Fitting a minibinder to a cyanobacterial lysozyme inhibitor domain

How can a small helical protein cover exposed hydrophobic side chains while accommodating the charges and backbone groups around them? This is the problem posed by a site, made mostly of strands and loops, on a C-type lysozyme inhibitor domain-containing protein from Cyanophyceae. None of these binders has been made or tested; all structures and binding effects are predictions.

The target, possibly one domain of the full protein: MINNPGAILPESSDSGFIKCNNDEIAIPKNTPVTVLNGNGKRTYSAFINNSLSDITLVLEDKSKAAINKGIVLKPNGSFEITSINLYKGKVSVISAQNSRLSFVECSE

The 69-residue starting binder: QPPISEYSPRRAAAIARMGLRVIRSAQEAAEEEPGKGLSRAEARANVLDMMREMYGPDFDEYLERAERQ

Here is the predicted structure of the unmutated complex.
């Protein structure tokens, strides 16, 4: 039997090394803050509200951040950017209280 | 949050660098809407107030070291 080597090749079998950066950012009340810059090599991100107040996370520049107009993270709430509909642009946050966000960004 | 002086030197430096990032981000936001919000100086002062509340009154010293690098 002759295999067709081009017909069934796993596209992800040789996925590259993922480098991850883990960090934390403090958010002054009522002040938009950039969490991640645009990154064309991003493969994964996660964000966890490590504070006692809500944090609004937006998939936009910080000029567009407004309280409750986006992804609202309750205390210990989290959000992920994954390979399915991967967003590679800026991520920004705003909160009504001084707060803290834990996050990771992984890249190829 | 422990005061910044109780962190290891590596962690304290990372906290100070994070404070610098937040200051720059807040100042950029203030510049994008002049006359509708904080001045650059007010944006910096607000971040410093928050960082002192979170990491203690010695934060300024660590920030100054980070700025000189």
């Amino acid at each position: 039997m002759i295999n067709n080597p081009g017909a069934i090749l796993p596209e992800s079998s040789d996925s590259g090394f993922i480098k991850c950066n883990n960090d934390e950012i403090a958010i002054p009340k009522n002040t938009p803050v950039t969490v991640l810059n645009g990154n064309g090599k991003r493969t994964y991100s996660a964000f966890i509200n490590n504070s006692l107040s809500d944090i609004t996370l937006v998939l936009e520049d910080k000029s567009k951040a407004a309280i409750n107009k986006g992804i609202v993270l309750k205390p210990n709430g989290s959000f992920e950017i994954t390979s399915i509909n991967l967003y590679k642009g800026k991520v920004s946050v705003i909160s009504a209280q001084n707060s803290r966000l834990s996050f990771v960004e992984c890249s190829e | 949050q422990p005061p910044i002086s109780e962190y290891s030197p590596r962690r304290a430096a990372a906290i100070a660098r994070m404070g610098l990032r937040v200051i720059r981000s807040a100042q950029e936001a203030a510049e994008e809407e002049p006359g509708k919000g904080l001045s650059r100086a007010e944006a910096r002062a607000n971040v410093l107030d928050m960082m002192r509340e979170m990491y203690g009154p010695d934060f300024d010293e660590y920030l100054e070291r980070a700025e000189r690098q």

The binder's first helix runs from target Ile25 toward Lys62, while its second covers target Ala26 to Pro28 and Asn98 to Arg100. Each mutant is made from and compared with the parent sequence, meaning the best design so far.

Problem: If binder alanine 26 to valine and methionine 54 to glutamine were made together, would you predict a stronger or weaker binder?

Solution: Weaker, with no reliable predicted pose. In the parent, binder Ala26 grazes target Thr31, while Met54 lies against target Ala26, Asn98, Ser99 and Arg100. A polar amide may suit that patch poorly, or valine may crowd the interface; the effects cannot be separated.

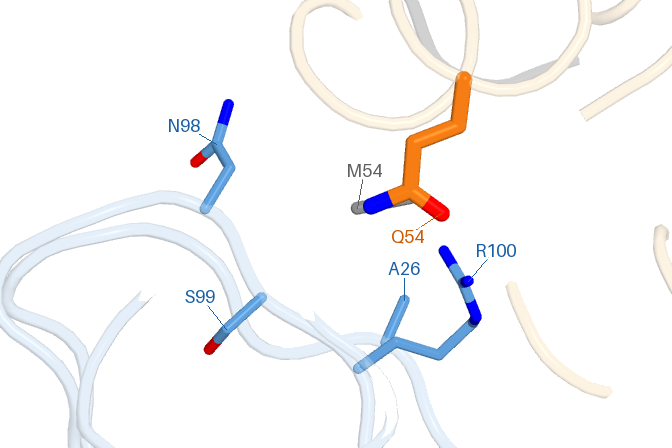
Methionine 54 to glutamine, old side chain in gray and new in orange, with target Ala26, Asn98, Ser99 and Arg100 in blue. Each close-up shows one of several predicted models, with close polar atoms joined by dashes; a bond that most other predictions lack is treated as absent in the text.

Problem: Is the alanine 29 to tyrosine mutant predicted to bind less or more avidly than the parent sequence?

Solution: More avidly, and the mutation is kept. On the first helix, Ala29 touches target Pro32 and Lys62; Tyr29 rests on target Thr31 and Pro32. The ring plausibly covers this loop better than a methyl group. Binder Glu32 also ceases to sit near the like charge of target Asp61.

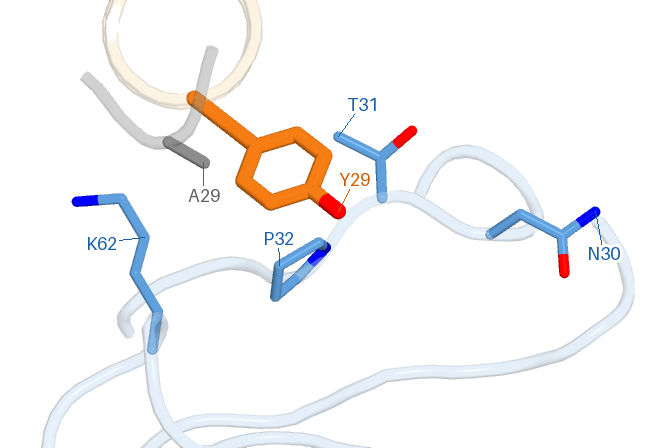
Alanine 29 to tyrosine, with target Thr31, Pro32 and Lys62.

Problem: Would you expect methionine 18 to histidine to make the binder stick better?

Solution: No, predicted binding is far worse. Met18, on the first helix, lies over target Ile25 and Ala26, and the mutant cannot be placed with confidence. A rigid, polar ring probably matches these nonpolar strand residues poorly.

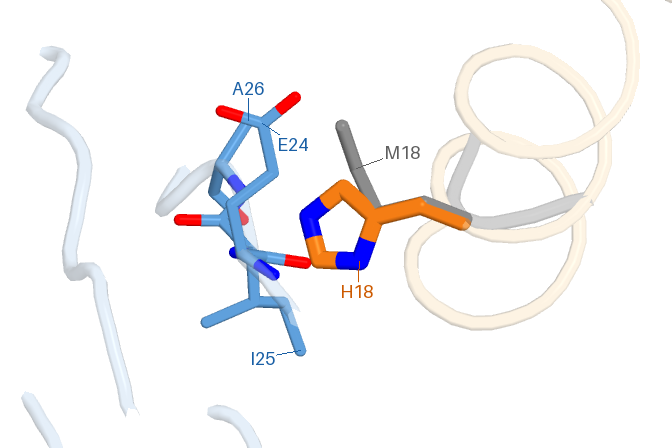
Methionine 18 to histidine, overlaid on the parent's pose, with target Glu24, Ile25 and Ala26.

Problem: Does arginine 21 to tryptophan help or hurt predicted binding?

Solution: It helps, and Trp21 joins the parent sequence. This first-helix position trades a salt bridge with target Asp23 for a hydrogen bond to the backbone of target Thr34. Binder Tyr29 gains contact with target Lys62 and Ser63, although binder Glu32 again approaches target Asp61 and binder Tyr55 loses a hydrogen bond to target Glu24. The rigid indole may seat the helix better than flexible arginine.

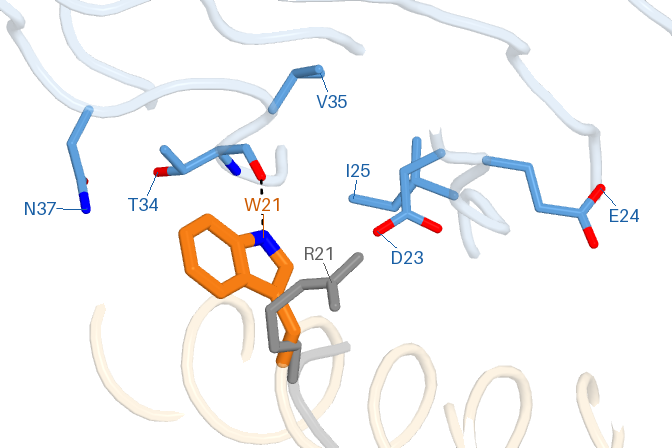
Arginine 21 to tryptophan, with target Asp23, Ile25, Thr34 and Val35.

Problem: Determine whether predicted binding rises after tyrosine 55 to arginine.

Solution: No, it falls sharply, and the pose becomes uncertain. Tyr55, on the second helix, only brushes target Glu24 and Arg100. Repulsion from that arginine is possible, but such light contacts do not explain so large a loss.

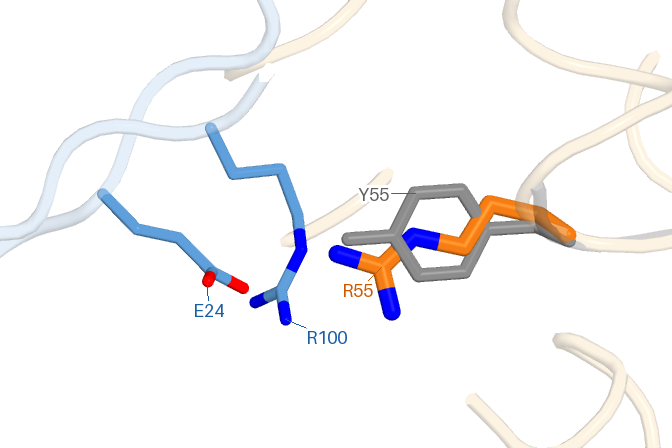
Tyrosine 55 to arginine, overlaid on the parent's pose, with target Glu24 and Arg100.

Problem: If valine 22 to methionine were made, would you expect a stronger or weaker binder?

Solution: Much weaker, by prediction, with no dependable pose. Val22 sits on the first helix against target Ile25 and Pro28. Methionine is also nonpolar, so the likely trouble is its greater length in a snug space.

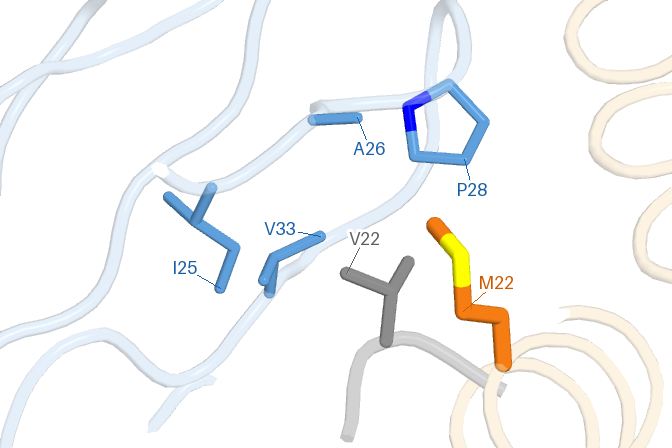
Valine 22 to methionine, with target Ile25, Pro28 and Val33.

Problem: With serine 25 to phenylalanine and methionine 50 to histidine, is the mutant predicted to bind less or more avidly?

Solution: Far less avidly, and its placement is unresolved. Binder Ser25 touches target Val33 and hydrogen-bonds to the Thr34 backbone, a bond phenylalanine's side chain cannot make. Binder Met50 covers target Ala26, Ile27, Pro28 and Asn98, where histidine may fit awkwardly. Either mutation could be responsible.

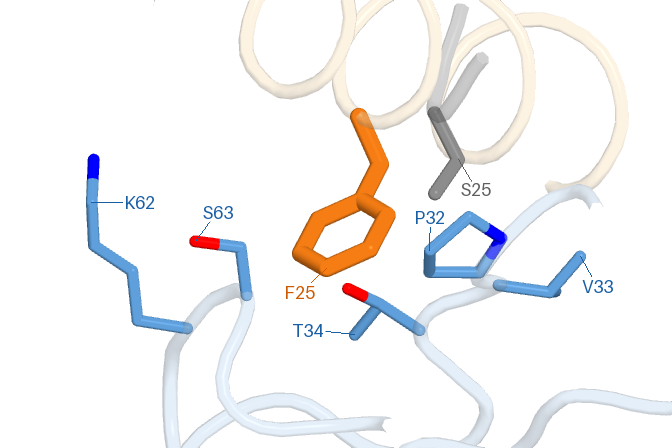
Serine 25 to phenylalanine, with target Pro32, Val33, Thr34 and Lys62.

Problem: In your view, does methionine 50 to serine make the binder stick better?

Solution: No, predicted binding stays roughly where it was, and the parent stands. On the second helix, Ser50 gives up target Ala26 and Ile27, keeps Pro28 and hydrogen-bonds to Asn98. Binder Val47 and Met51 now reach target Pro28 and Ala26 respectively, while binder Met54 leaves target Ser99 and Arg100. The gains seem to offset the losses.

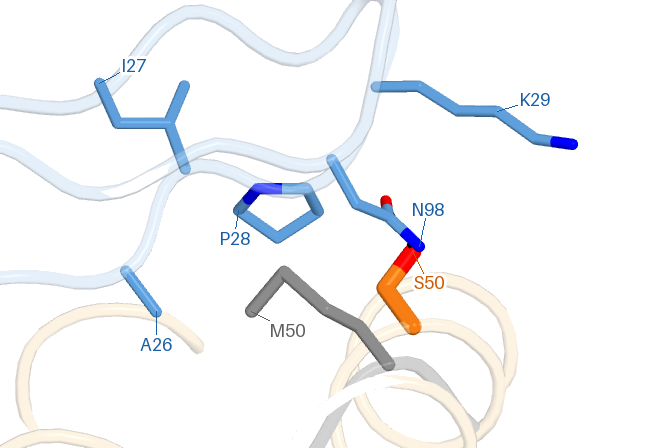
Methionine 50 to serine, with target Ala26, Ile27, Pro28 and Asn98.

Problem: Does glutamate 28 to isoleucine help or hurt predicted binding?

Solution: It hurts greatly, leaving no trustworthy pose. Glu28, on the first helix, forms a salt bridge with Lys62 on a target helix. Isoleucine offers the lysine no opposite charge, which suggests that this pairing matters.

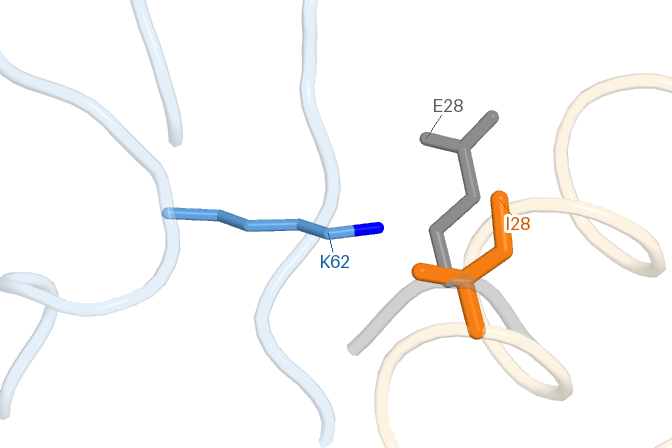
Glutamate 28 to isoleucine, with target Lys62.

Problem: Determine whether computed binding rises after glutamate 33 to aspartate.

Solution: No, it stays flat, and the mutation is not kept. Glu33, in a binder loop, skims target Ser63; the shorter aspartate makes no lasting contact. Elsewhere, binder Val47 meets target Pro28, binder Tyr55 hydrogen-bonds to target Glu24, and binder Tyr29 leaves target Ser63. Side-chain length appears to matter little here.

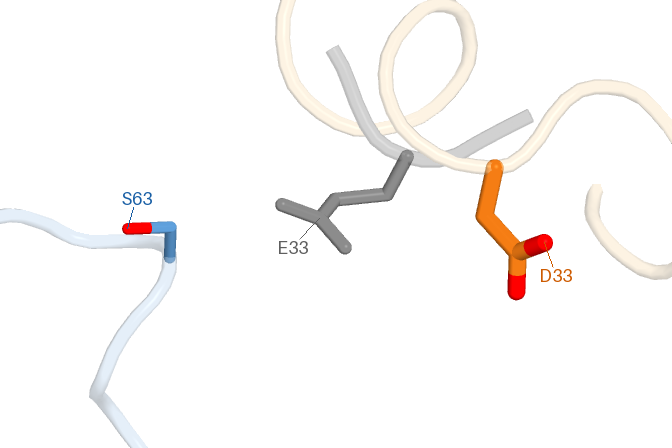
Glutamate 33 to aspartate, with target Ser63.

Problem: If serine 25 to arginine were made, would you predict a stronger or weaker binder?

Solution: Much weaker, with no convincing modelled complex. The small Ser25 fits against target Val33 while bonding to the Thr34 backbone. Arginine probably cannot fit where the first helix comes so close, a reading consistent with the earlier phenylalanine mutant.

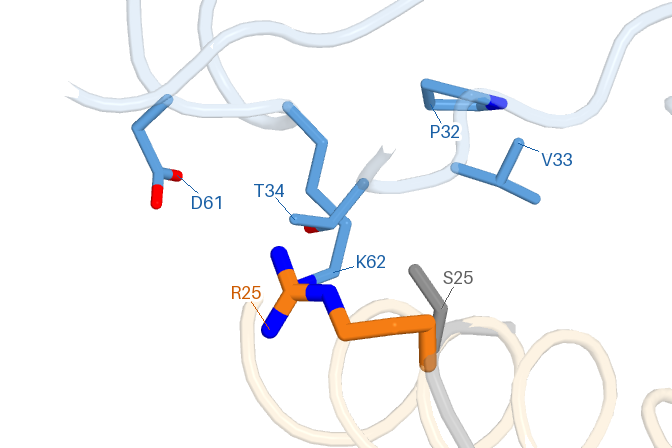
Serine 25 to arginine, overlaid on the parent's pose, with target Val33, Thr34, Asp61 and Lys62.

Problem: Should a mutant with tryptophan 21 to arginine and glutamate 33 to aspartate bind less or more avidly than the parent sequence?

Solution: Far less avidly, in the prediction. Arg21 recovers the salt bridge to target Asp23 at the cost of the bond to the Thr34 backbone, and binder Asp33 has no steady partner. The pose shifts, separating binder Ser25 from target Val33 and Thr34, and binder Tyr29 from target Lys62. Since Asp33 alone is neutral in this parent, losing tryptophan is the likely cause.

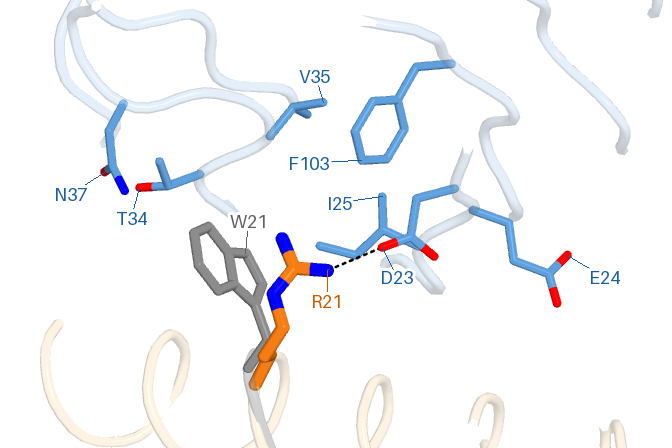
Tryptophan 21 to arginine, with target Asp23, Ile25, Thr34 and Val35.

Problem: Would you expect tyrosine 55 to alanine to make the binder stick better?

Solution: No, predicted binding is far worse. Alanine loses the faint contact with target Glu24 and Arg100. Binder Gln1 also stops resting against target Arg100, and binder Met54 leaves target Ser99. With both arginine and alanine faring badly, tyrosine may act indirectly, by supporting its neighbours or the binder's fold.

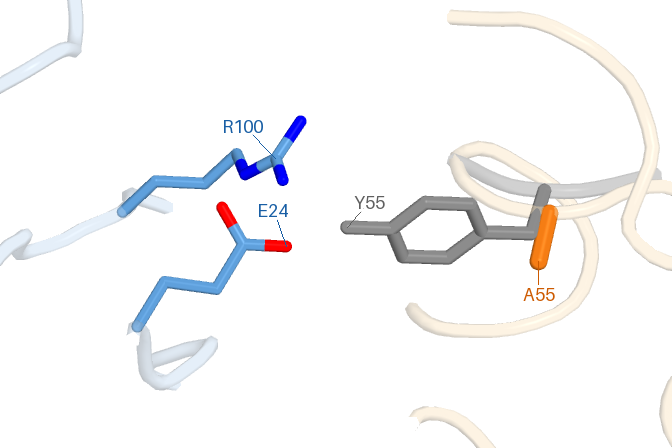
Tyrosine 55 to alanine, with target Glu24 and Arg100.

Problem: Do glutamate 32 to serine and glutamate 33 to valine together help or hurt predicted binding?

Solution: They help, and both are carried forward. Binder Glu32, at the end of the first helix, lies near target Asp61, and binder Glu33 grazes target Ser63. Neither replacement makes steady contact, and binder Tyr29 loses its touch on Ser63. Relief of charge repulsion is a plausible reason, though neither mutation can take the credit alone.

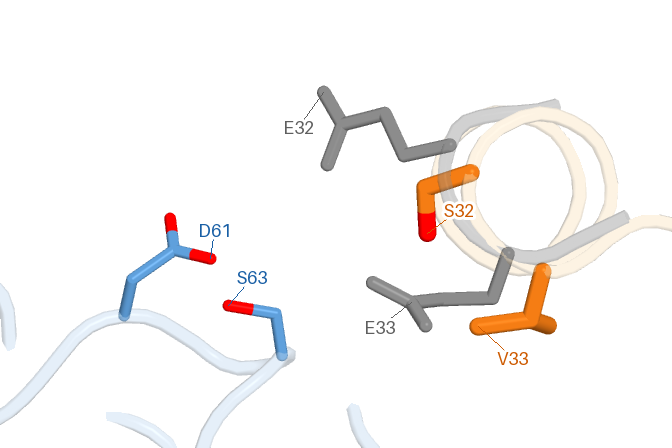
Glutamate 32 to serine and glutamate 33 to valine, with target Asp61 and Ser63.

Problem: Determine whether predicted binding rises after methionine 50 to threonine.

Solution: No, it falls. Thr50 keeps target Pro28 and Asn98 but loses Ala26 and Ile27. Binder Val22 and Tyr29 gain target Val33 and Ser63 respectively, and binder Asn46 hydrogen-bonds to target Thr31, apparently without making up the difference. Unlike serine in the earlier parent, threonine forms no hydrogen bond to target Asn98, which may explain their different outcomes.

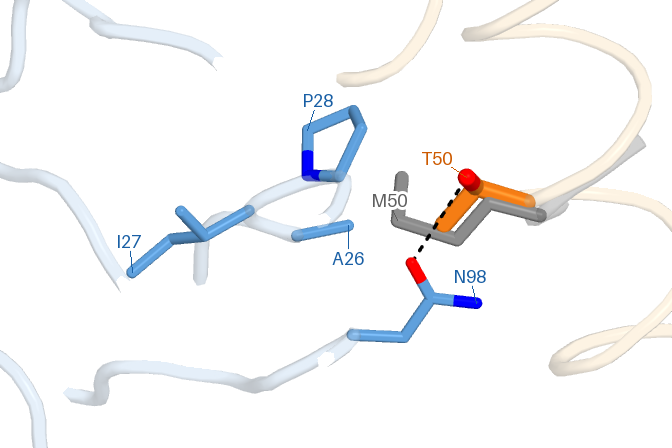
Methionine 50 to threonine, with target Ala26, Ile27, Pro28 and Asn98.

Problem: If methionine 50 to asparagine and methionine 54 to glutamine were made, would you expect a stronger or weaker binder?

Solution: Much weaker, by prediction, and no clear pose emerges. One helical turn apart, these methionines together cover target Ala26 to Pro28 and Asn98 to Arg100. Burying amides there probably costs them hydrogen bonds to water without adequate replacements, though each mutation's share is unknown.

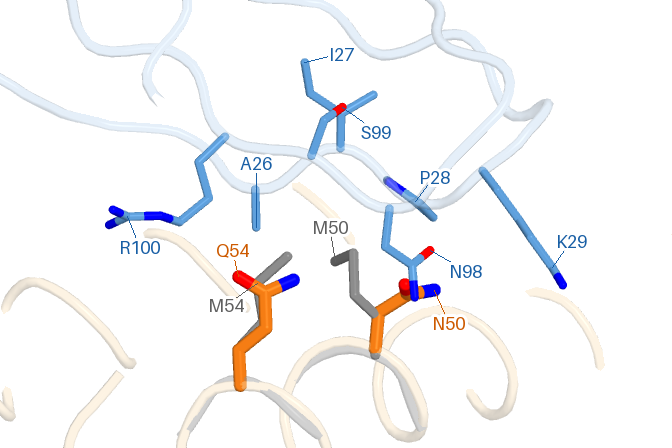
Methionine 50 to asparagine and methionine 54 to glutamine, overlaid on the parent's pose, with target Ala26, Pro28, Asn98 and Arg100.

Problem: With glutamate 53 to aspartate and methionine 54 to arginine, is the mutant predicted to bind less or more avidly?

Solution: Far less avidly, with its position in doubt. Glu53, on the second helix, hydrogen-bonds to target Asn98, which aspartate may not reach. Arginine replaces Met54's nonpolar packing with a positive charge that could repel target Arg100. Either or both may contribute.

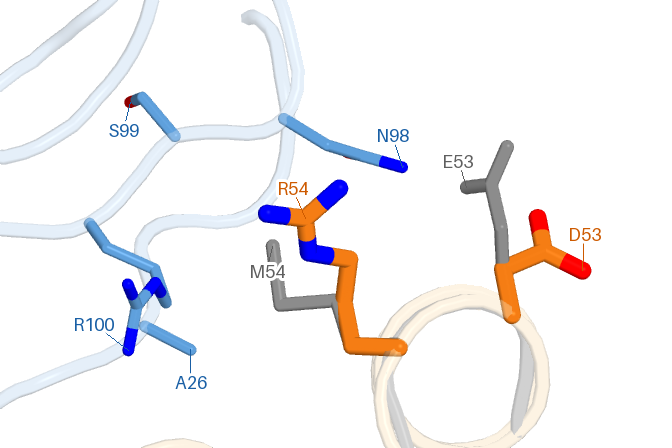
Glutamate 53 to aspartate and methionine 54 to arginine, with target Ala26, Asn98, Ser99 and Arg100.

Problem: In your view, does valine 22 to phenylalanine make the binder stick better?

Solution: No, computed binding is far worse, and the mutant cannot be reliably positioned. As with methionine, a larger hydrophobic group seems to overfill the space that valine occupies against target Ile25 and Pro28.

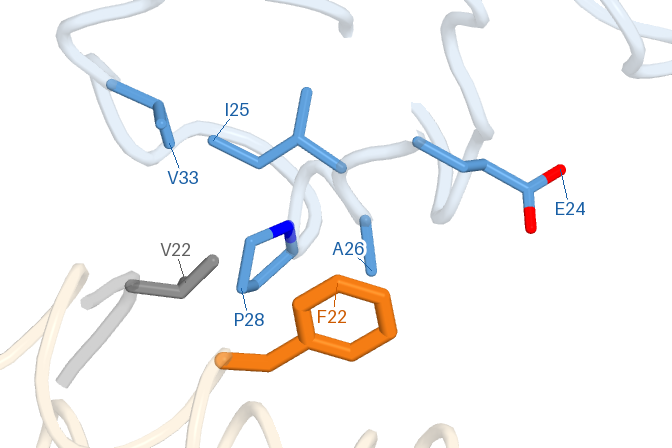
Valine 22 to phenylalanine, with target Ile25, Pro28 and Val33.

Problem: Does glutamine 1 to methionine help or hurt predicted binding?

Solution: Neither, so glutamine stays. At the binder's N-terminus, Gln1 both leans on and hydrogen-bonds to target Arg100. Methionine keeps only the packing, suggesting that this hydrogen bond adds little.

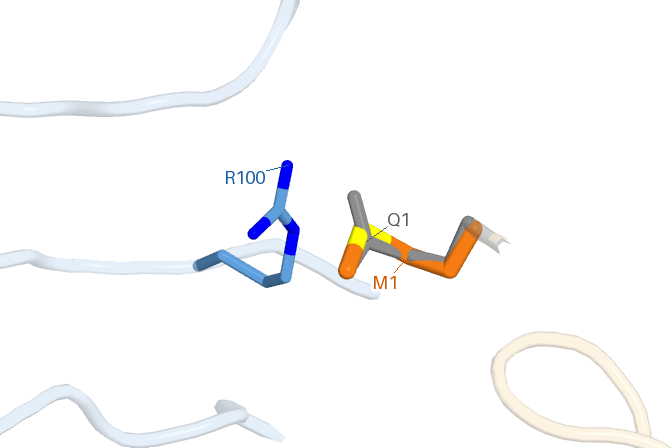
Glutamine 1 to methionine, with target Arg100.

The best design combines arginine 21 to tryptophan, alanine 29 to tyrosine, glutamate 32 to serine and glutamate 33 to valine. It is predicted to bind far better than the start, with a confidently modelled interface.

Its sequence: QPPISEYSPRRAAAIARMGLWVIRSAQEYAESVPGKGLSRAEARANVLDMMREMYGPDFDEYLERAERQ

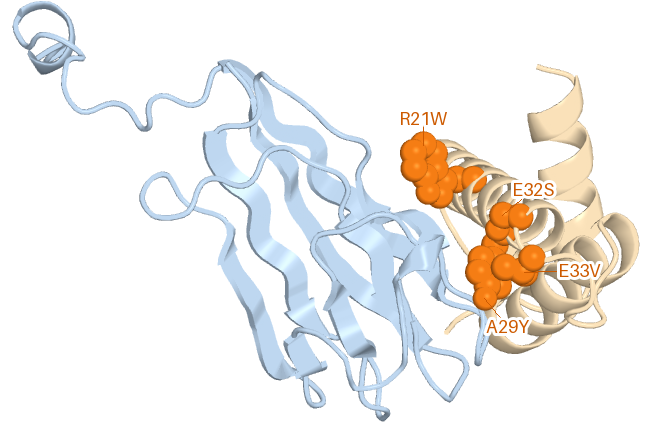
The final complex, with the target pale blue, the binder pale orange and side chains that differ from the start as orange spheres.

What does this target want from a binder? On the first helix, the predictions favor nonpolar Met18 over target Ile25 and Ala26, and compact Val22 against target Ile25 and Pro28. They favor Trp21 and a small Ser25, both bonding to the target's Thr34 backbone, an acidic Glu28 paired with target Lys62, and an aromatic Tyr29 on target Pro32. Binder positions 32 and 33, judged as a pair, do better uncharged.

On the second helix, the predictions favor Met50 and Met54 across the patch around target Ala26 and Asn98, with Tyr55 retained despite its slight contact. Serine is tolerated at binder position 50, where threonine does worse. The case for binder Met54, and for Glu53's bond to target Asn98, rests only on double mutants. The changes to avoid in the binder are extra bulk at 22 or 25, histidine at 18, a return to arginine at 21, loss of the acid at 28 or the ring at 55, and amides in place of both Met50 and Met54.